The most distinctive residue of this site was a tryptophan, a broad, flat aromatic side chain carried on a helix of the target, the Clp protease adaptor protein ClpS from a Chlorobiota bacterium. Around it lay a mixed surface: greasy residues, acidic ones, and a loop with exposed backbone. ClpS proteins hand certain substrates to the Clp protease for degradation. The binder was an antibody Fv, a heavy and a light variable domain. All the structures here are models, and every effect was judged by calculation on the modelled interface, never at the bench.

Target sequence: MFLMHSTEQAPDILEIYEIETVDSQNANGNGNVILFNDDYHTFDDVIVQILKATHCSIQKAEQYTWEVHNNGKSNVFQGSIVDCLFVSAVLEEIDLKTHIEY

Starting binder: VH: EVQLVESGGGVVQPGGSLRLSCAASGFISDKDTMHWVRQAPGKGLEWVSVIRVRFDSKYYADSVKGRFSISRDDSKNSLYLQMNSLRTEDTALYYCAKGGINILLSSKGYSYEMDVWGQGTTVTVSS VL: QSVLTQPPSASGTPGQRVTISCSGSSSKVRIDSANWYQQLPGTAPKLLIYSTNKRPSGVPDRFSGSKSGTSASLAISGLQSEDEADYYCAANIGIFTLVFGGGTKLTVL

Modelled complex:
């Protein structure tokens, strides 16, 4: 089951329209998906999942994975809050730890 | 057990090109990295380039960026180094090496374990 | 010019312990894991130590590696004449890029 991490899990129809309008007006959005280190995934597990979640280049996925390893975390995606929720959900399919900042 | 044999070295003039080959015998895993490392006469080892087998991602030392290109041919189990715009400082014995890098994310650092090396092929750039 | 600094030479007599250091040249270059390679005259390099302190099969236990702060070290105890060689540290300094130290020529007196 997909889990939403925001405090508004079932907004009314007006809030839904408002969210979609804001996202279309600000393509980059204010959301960031932060990926954290752990002690049971390999580098390649993380690289593959970042590619799947973000559709970034292999060079970027390798860079993000290095940053998670070296710095403990990496900002792997910036976009609308709706897109961040999707990216976080895909990353968490293999139990990676994420946080959405806005 | 993997064995590596380099070939294609020779004498070229500055500005010339040369293509090195490294034939691998034995299994190359998708967890492997393949490298070129060179050693100028009387000097130390210098890492030149790597290709990651799984992702075909390629990285280069600054001294060769834009001039050298690493590649693989899976059907021939071979690694290549295309060297263009050669300079006298590229004169060296060129080794092919195999390593690995697929470690846990949390491991304290990582480093290539280049545990298989060829005998090298000599490149001389002189006029 | 290497971002990894080694002494250019080291020496010892048979039976002694010799230590070879490897350190980053910048505060942002951290050696979290290092490999050591031995190069006997006229031969290809051989992996001697990996993951800072582990030995491949066939490497005698008188070779050991360690890390202290931003430096890695290779120690050779019970020095033998056959240990006369060049020794290189290597570390990844960024994403999938490797650097060798300048090398240390070990002479057994």
């Amino acid at each position: 089951m997909f889990l939403m991490h925001s405090t508004e899990q079932a907004p009314d129809i007006l809030e839904i329209y408002e969210i979609e309008t804001v996202d279309s007006q600000n393509a980059n959005g204010n959301g960031n998906v932060i990926l954290f280190n752990d002690d049971y995934h390999t580098f390649d597990d993380v690289i593959v999942q970042i590619l799947k979640a973000t559709h970034c280049s292999i060079q970027k996925a390798e860079q993000y994975t290095w940053e998670v390893h070296n710095n403990g975390k990496s900002n792997v995606f910036q976009g609308s809050i709706v897109d961040c929720l999707f990216v976080s959900a895909v990353l968490e399919e293999i139990d990676l730890k994420t946080h959405i900042e806005y | 057990e993997v064995q590596l044999v380099e070939s294609g070295g020779g004498v070229v003039q500055p500005g010339g090109s040369l293509r090195l080959s490294c034939a691998a015998s034995g299994f190359i895993s998708d967890k492997d990295t393949m490298h070129w490392v060179r050693q100028a006469p009387g000097k130390g080892l210098e890492w030149v380039s790597v290709i990651r087998v799984r992702f075909d991602s390629k990285y280069y030392a600054d001294s060769v960026k834009g001039r050298f290109s690493i590649s693989r041919d899976d059907s021939k189990n071979s690694l290549y180094l295309q060297m263009n715009s050669l300079r006298t400082e590229d004169t060296a014995l060129y080794y092919c090496a195999k390593g690995g890098i697929n470690i846990l994310l949390s491991s304290k650092g990582y480093s290539y374990e280049m545990d298989v090396w060829g005998q090298g092929t000599t490149v001389t750039v002189s006029s | 010019q290497s971002v990894l600094t080694q002494p250019p030479s080291a020496s010892g007599t048979p039976g002694q312990r010799v230590t070879i250091s490897c350190s980053g040249s910048s505060s942002k270059v951290r050696i979290d894991s290092a490999n050591w390679y031995q190069q006997l005259p006229g031969t290809a390099p051989k992996l001697l130590i990996y993951s800072t302190n582990k030995r491949p099969s066939g490497v005698p236990d008188r070779f050991s590696g360690s890390k202290s702060g931003t430096s890695a070290s290779l120690a050779i105890s019970g020095l033998q004449s056959e240990d006369e060689a060049d020794y290189y540290c290597a570390a990844n300094i960024g994403i999938f890029t490797l650097v060798f130290g300048g090398g240390t020529k070990l002479t057994v007196l």

Numbering runs sequentially along each chain. The tryptophan is Trp66, in a helical region that also supplies Glu62, Gln63 and His69; a second helix offers Phe43, Asp44, Ile47 and Val48, and the loop spans Asn37 to Thr42. In the starting model, heavy Arg52 formed salt bridges with Asp44 and Glu62, and heavy Arg54 formed another with Asp44. Heavy Phe55 covered Asp44, Ile47, Val48 and Ile58. Heavy Ser57 and Tyr59 hydrogen-bonded to Glu62. The third heavy loop ran along the target loop, with Leu105 against several greasy residues and Tyr110 against Phe43, Trp66 and His69. Light Ile95 and Phe96 met the Trp66 helix.

The first mutant combined heavy Phe55Thr + light Phe96Trp. Computed binding went down, and the starting design remained the incumbent. Heavy Phe55 had rested on four target residues; Thr55 kept only Ile58. Light Phe96 had touched Glu62, whereas Trp96 moved to Phe43, and light Ile95 lost Gln63. A likely reason is size: threonine is too small to replace the greasy cover of phenylalanine. The share owed to the light-chain mutation is unknown.

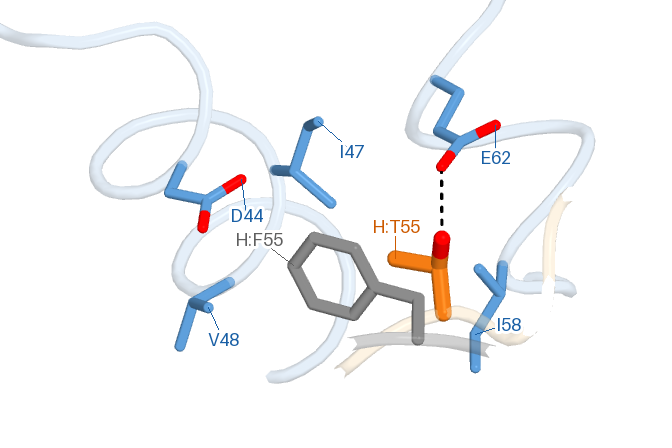
Heavy Phe55Thr, with the old side chain in gray, the new one in orange and target residues Asp44, Ile47, Val48, Ile58 and Glu62 in blue. Throughout, dashed lines are the polar contacts of just the one model drawn; the text counts only contacts that most of the models share.

Heavy Leu104Arg + light Asn92Val came next, and the pair was favored by the calculation, becoming the new incumbent. Heavy Leu104 had only grazed the target loop; the side chain of Arg104 hydrogen-bonded to the backbone of Tyr40. Light Asn92 had held no lasting contact, while Val92 lay against Trp66. Heavy Ser106 also gained a bond to the backbone of Asp38, and light Phe96 reached Phe43. Plausibly, each new side chain suited its surroundings, polar beside exposed backbone and greasy beside an aromatic ring, but the two were not tested apart.

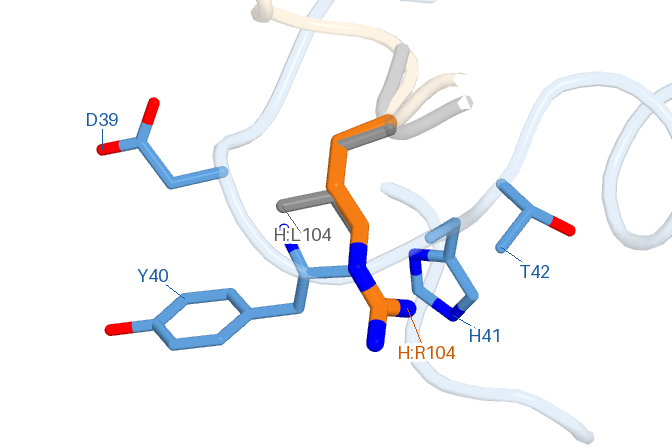
Heavy Leu104Arg beside target residues Asp39, Tyr40, His41 and Thr42.

The following mutant carried light Gly94Pro + light Ile95Val. Computed binding went up again, and both mutations were kept. Gly94 had brushed Trp66; Pro94 settled against it. Val95 kept Ile95's contacts with Gln63 and Trp66 and added Glu62. Elsewhere, heavy Phe55 reached Leu51, light Phe96 reached Ile47, and the Arg104 side chain bonded to the backbone of Asp39, while Ser106 lost its bond to Asp38. The gain probably reflects the extra nonpolar surface that proline offered the tryptophan, though valine may have contributed.

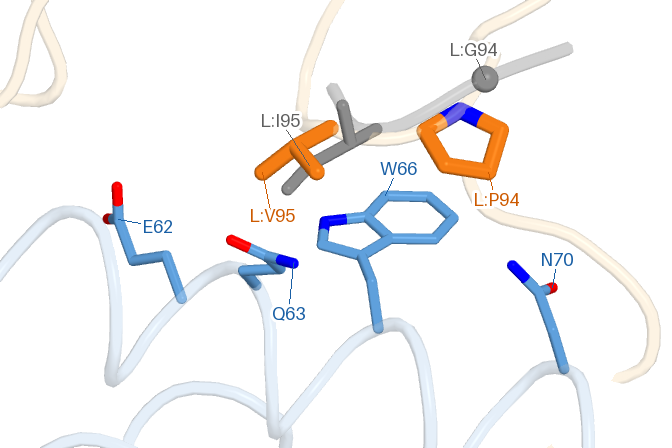
Light Gly94Pro and light Ile95Val beside target residues Glu62, Gln63, Trp66 and Asn70.

Heavy Arg104Leu + heavy Tyr110Gly was disfavored by the calculation, so the incumbent stood. Arg104 gave up its bond to the Asp39 backbone; Leu104 instead lay on Thr42, and its own backbone bonded to His69. Tyr110 had covered Phe43 and Trp66, and Gly110 touched nothing steadily. Heavy Ile103 gained Trp66 and Ser106 gained contacts with Asn37 and Asp38, but Asn102 lost Thr42 and Phe55 lost Leu51. Removing an aromatic side chain from an aromatic patch is a reasonable explanation, with the arginine's loss a possible second cost.

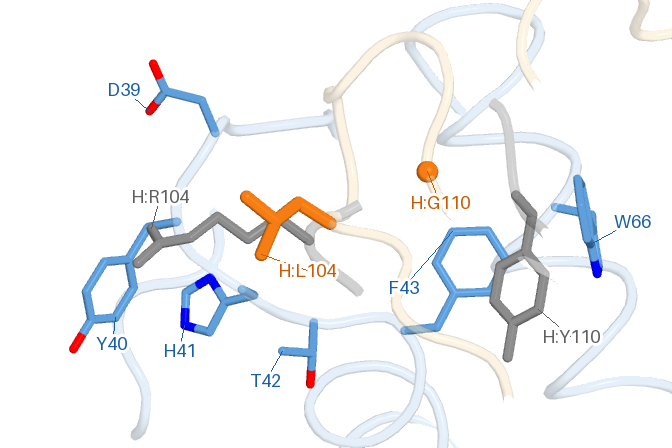
Heavy Arg104Leu and heavy Tyr110Gly beside target residues Asp39 through Phe43 and Trp66.

With heavy Ser107Glu + light Pro94Gly, computed binding went down, and neither mutation was adopted. The backbone of Ser107 had bonded to His69; Glu107 merely grazed that residue. Gly94 likewise had little hold on Trp66 where Pro94 had rested firmly. Contacts from heavy Phe55 to Leu51, light Val95 to Glu62 and light Phe96 to Ile47 also vanished. Glycine has no side chain to offer the tryptophan, which may explain part of the drop; the glutamate's part cannot be separated.

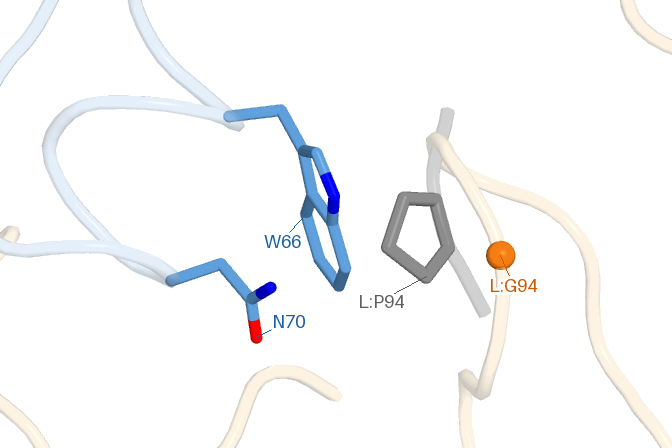
Light Pro94Gly beside target residues Trp66 and Asn70.

Heavy Asn102Asp + heavy Arg104Leu sent computed binding down sharply, and the incumbent was retained. Asn102 had bonded to Thr42 and to the backbone of Asp44, while touching both residues; Asp102 only skimmed Thr42. Leu104 again lacked the arginine's bond to the Asp39 backbone. Ser106 gained bonds with Asp38, but Leu105 lost His69, Phe55 lost Leu51 and light Phe96 lost Ile47. Charge offers a likely reason: an aspartate here would sit near the target's own Asp44, and like charges repel.

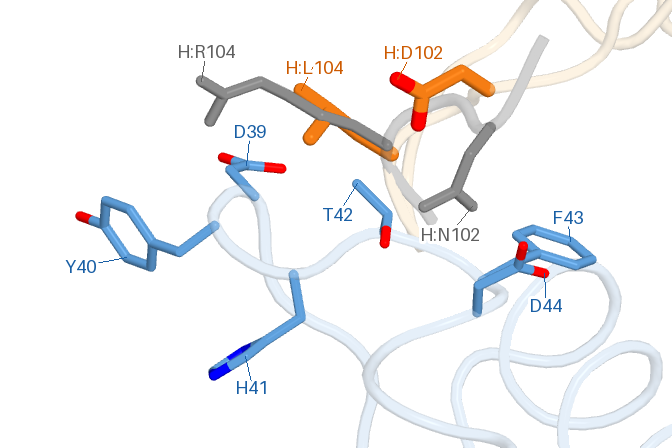
Heavy Asn102Asp and heavy Arg104Leu beside target residues Asp39 through Asp44.

Heavy Tyr110Arg + light Phe96Tyr was strongly disfavored by the calculation and was set aside. Arg110 lost the contacts that Tyr110 had made with Phe43 and Trp66. Light Tyr96 kept Phe43, Glu62 and Trp66 and added a side-chain bond to the backbone of Glu62, but lost Ile47. Heavy Asn102 also released Thr42, and Phe55 released Leu51, although Ser106 regained a bond to the Asp38 backbone. Arginine, charged and without an aromatic ring, was probably a poor stand-in for tyrosine, though the light-chain change may also have cost something.

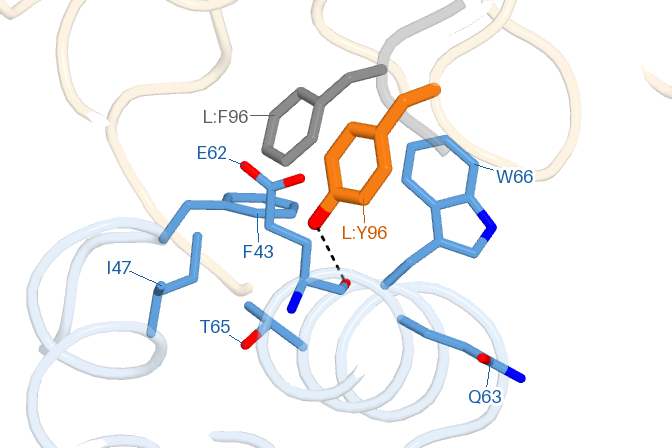
Light Phe96Tyr beside target residues Phe43, Ile47, Glu62, Gln63, Thr65 and Trp66.

Heavy Asn102Thr + heavy Leu105Asn left computed binding about level, so the incumbent was not replaced. This is surprising. Thr102 held nothing steadily, and Asn105 traded Leu105's broad greasy contacts and its backbone bonds to His41 and His69 for one side-chain bond to the backbone of Asp39. Ile103 lost Phe43, and Arg104 lost its bond to Asp39. In return, Ser106 bonded to Asn37, paired with the backbone of His41 and touched Phe43. Those gains may have offset some losses, but the contacts do not fully account for the result.

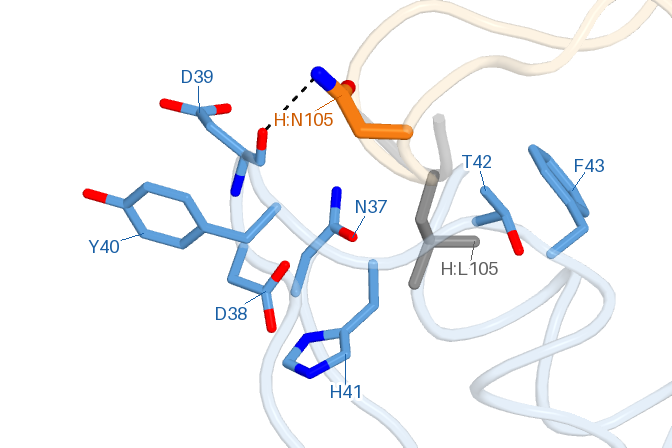
Heavy Leu105Asn beside target residues Asn37 through Phe43.

The mutant with heavy Thr33Ser + heavy Lys108Asp was favored by the calculation, and it became the incumbent. Neither position had a firm contact before or after: residue 33 had none, and residue 108 only grazed His69 as lysine and as aspartate. The model even lost the salt bridge from Arg54 to Asp44 and the bond from Asn102 to the Asp44 backbone. The contacts therefore give no reason for the improvement, and it cannot be assigned to either mutation.

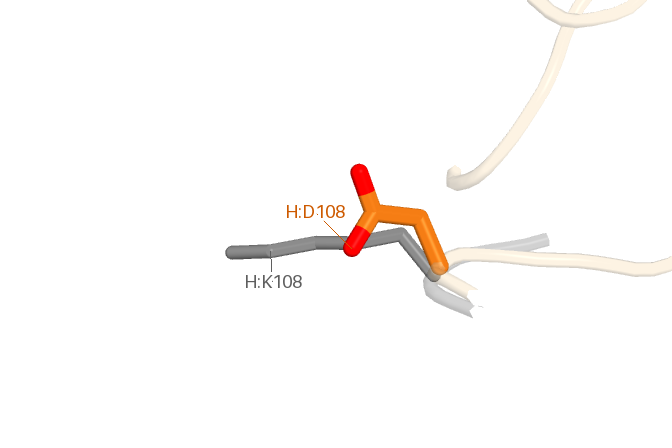
Heavy Lys108Asp, with no target residue close enough to be drawn.

Heavy Tyr110Phe + light Asp32Asn followed, and computed binding went down; the incumbent kept its place. Phe110 still covered Phe43 and Trp66, light Asn32 now brushed His69, and the salt bridge from Arg54 to Asp44 returned. On contacts alone, nothing looks worse. Phenylalanine lacks tyrosine's polar hydroxyl, which may matter, but the model showed no bond from that group to the target.

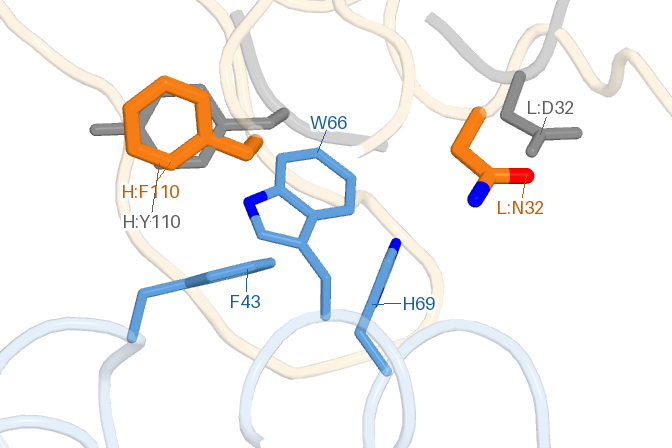
Heavy Tyr110Phe and light Asp32Asn beside target residues Phe43, Trp66 and His69.

Heavy Ser106Asn + heavy Tyr110Ile was strongly disfavored by the calculation, and the incumbent was unchanged. Asn106 actually formed more contacts than Ser106, bonding to Asn37 and Asp39, and Ile110 still lay on Phe43 and Trp66. The only recorded loss was Asn102's packing against Thr42, too little to explain so large a drop. Perhaps isoleucine, being nonaromatic, matched the aromatic patch less well.

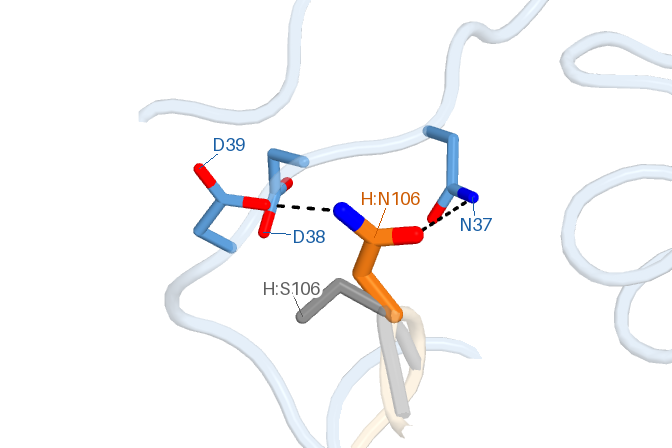
Heavy Ser106Asn beside target residues Asn37, Asp38 and Asp39.

In the mutant with heavy Asp30Ser + light Lys28Asn, computed binding was essentially unchanged, and the incumbent remained. None of these side chains, old or new, made a steady contact with the target. Both mutations removed a charge, evidently with little combined effect, as might be expected away from the modelled contacts.

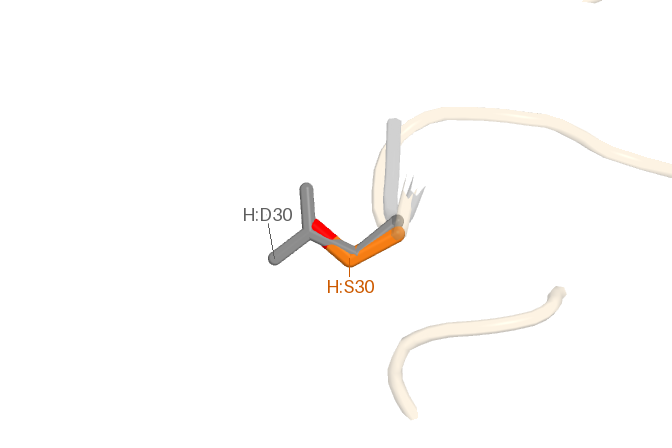
Heavy Asp30Ser, with no target residue close enough to be drawn.

Heavy Val53Leu + heavy Ile103Ser also came out about even, and neither was carried forward. Residue 53 touched nothing steadily in either form. Ser103 lost Ile103's greasy contact with Phe43 but kept the backbone-to-backbone bond there, which does not depend on the side chain and may be why the change was tolerated. New bonds also appeared from Asn102 to the Asp44 backbone, from the Ser106 backbone to His69, and from light Asp32 to His69.

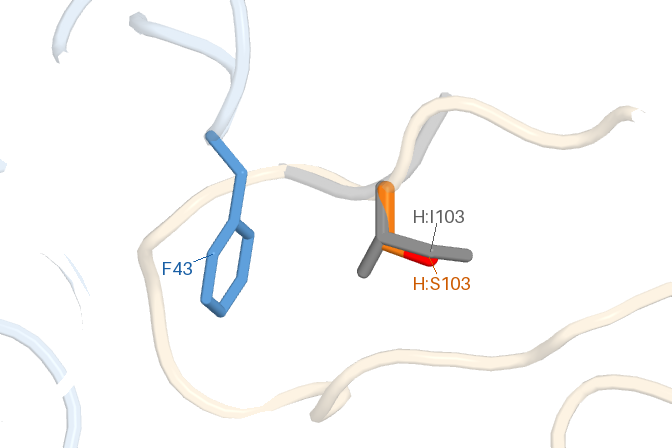
Heavy Ile103Ser beside target residue Phe43.

Heavy Arg104Gln + heavy Leu105Ile produced no real change in computed binding, and the incumbent stayed. Gln104 preserved the side-chain bond to the Asp39 backbone. Ile105 kept the backbone bonds to His41 and His69 and still covered Asn37, Phe43 and His69, exchanging Val46 and Val68 for His41 and Thr65. Each replacement resembled the original, polar for polar and greasy for greasy, which probably explains the even result.

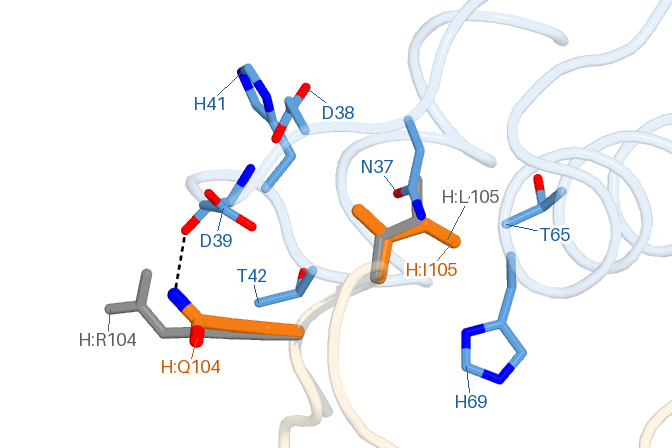
Heavy Arg104Gln and heavy Leu105Ile beside target residues Asn37, Asp38, Asp39, His41, Thr42, Thr65 and His69.

For heavy Ser106Pro + light Pro94Thr, computed binding went down by a large margin, and the incumbent held. Pro106 still touched Asp39, but neighboring Leu105 lost Asn37 and Val68, and Asn102 lost its packing on Thr42. Light Thr94 only skimmed Trp66. The salt bridge from Arg54 to Asp44 returned without rescuing the score. Proline's rigidity may have disturbed the heavy loop, while the weaker hold on Trp66 may have added to the loss.

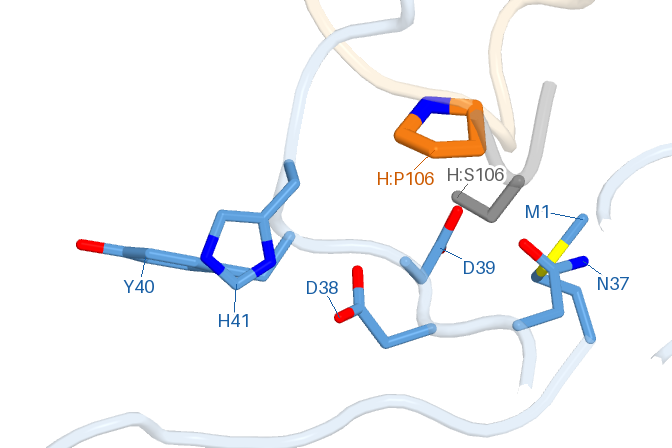
Heavy Ser106Pro beside target residues Met1 and Asn37 through His41.

The best design was therefore the mutant that introduced heavy Ser33 and Asp108, built on heavy Arg104 and light Val92, Pro94 and Val95. It was predicted to bind far better than the starting design, and its modelled interface was a confident one.

Final binder: VH: EVQLVESGGGVVQPGGSLRLSCAASGFISDKDSMHWVRQAPGKGLEWVSVIRVRFDSKYYADSVKGRFSISRDDSKNSLYLQMNSLRTEDTALYYCAKGGINIRLSSDGYSYEMDVWGQGTTVTVSS VL: QSVLTQPPSASGTPGQRVTISCSGSSSKVRIDSANWYQQLPGTAPKLLIYSTNKRPSGVPDRFSGSKSGTSASLAISGLQSEDEADYYCAAVIPVFTLVFGGGTKLTVL

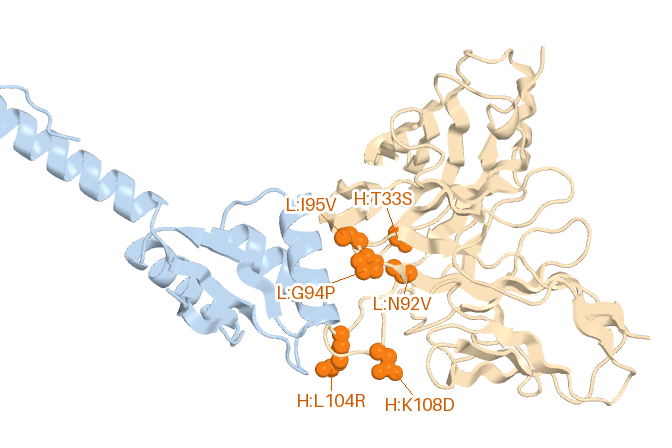
The whole final complex, with the target in pale blue, the binder in pale orange and the side chains that differ from the start as orange spheres.

What the predictions favor is a binder that meets Trp66 and its neighbors with nonpolar and aromatic side chains. On the light chain, that meant valine at 92 and 95, proline at 94 and phenylalanine at 96. Glycine and threonine at 94 weakened the hold on Trp66, and tryptophan and tyrosine at 96 fared no better, though always alongside another mutation. On the heavy chain, Tyr110 looked hard to replace: glycine, arginine, phenylalanine and isoleucine all appeared in losing pairs. Phe55 supplied greasy cover that threonine could not match.

The target loop wanted something different. Position 104 favored a polar side chain able to bond to exposed backbone: arginine served, glutamine appeared adequate, and leucine was in two losing pairs. Serine at 106 was best left alone, since asparagine and proline both accompanied large losses. At 102, a negative charge near Asp44 looks unwise, yet threonine was tolerated in its pair. Positions 103 and 105 were more forgiving than their contacts suggested. Arg52, facing the acidic Asp44 and Glu62, suits them by charge, but it was never varied. The benefit of the Ser33 and Asp108 pair remains unexplained, a reminder that counting contacts does not capture everything the calculation rewards.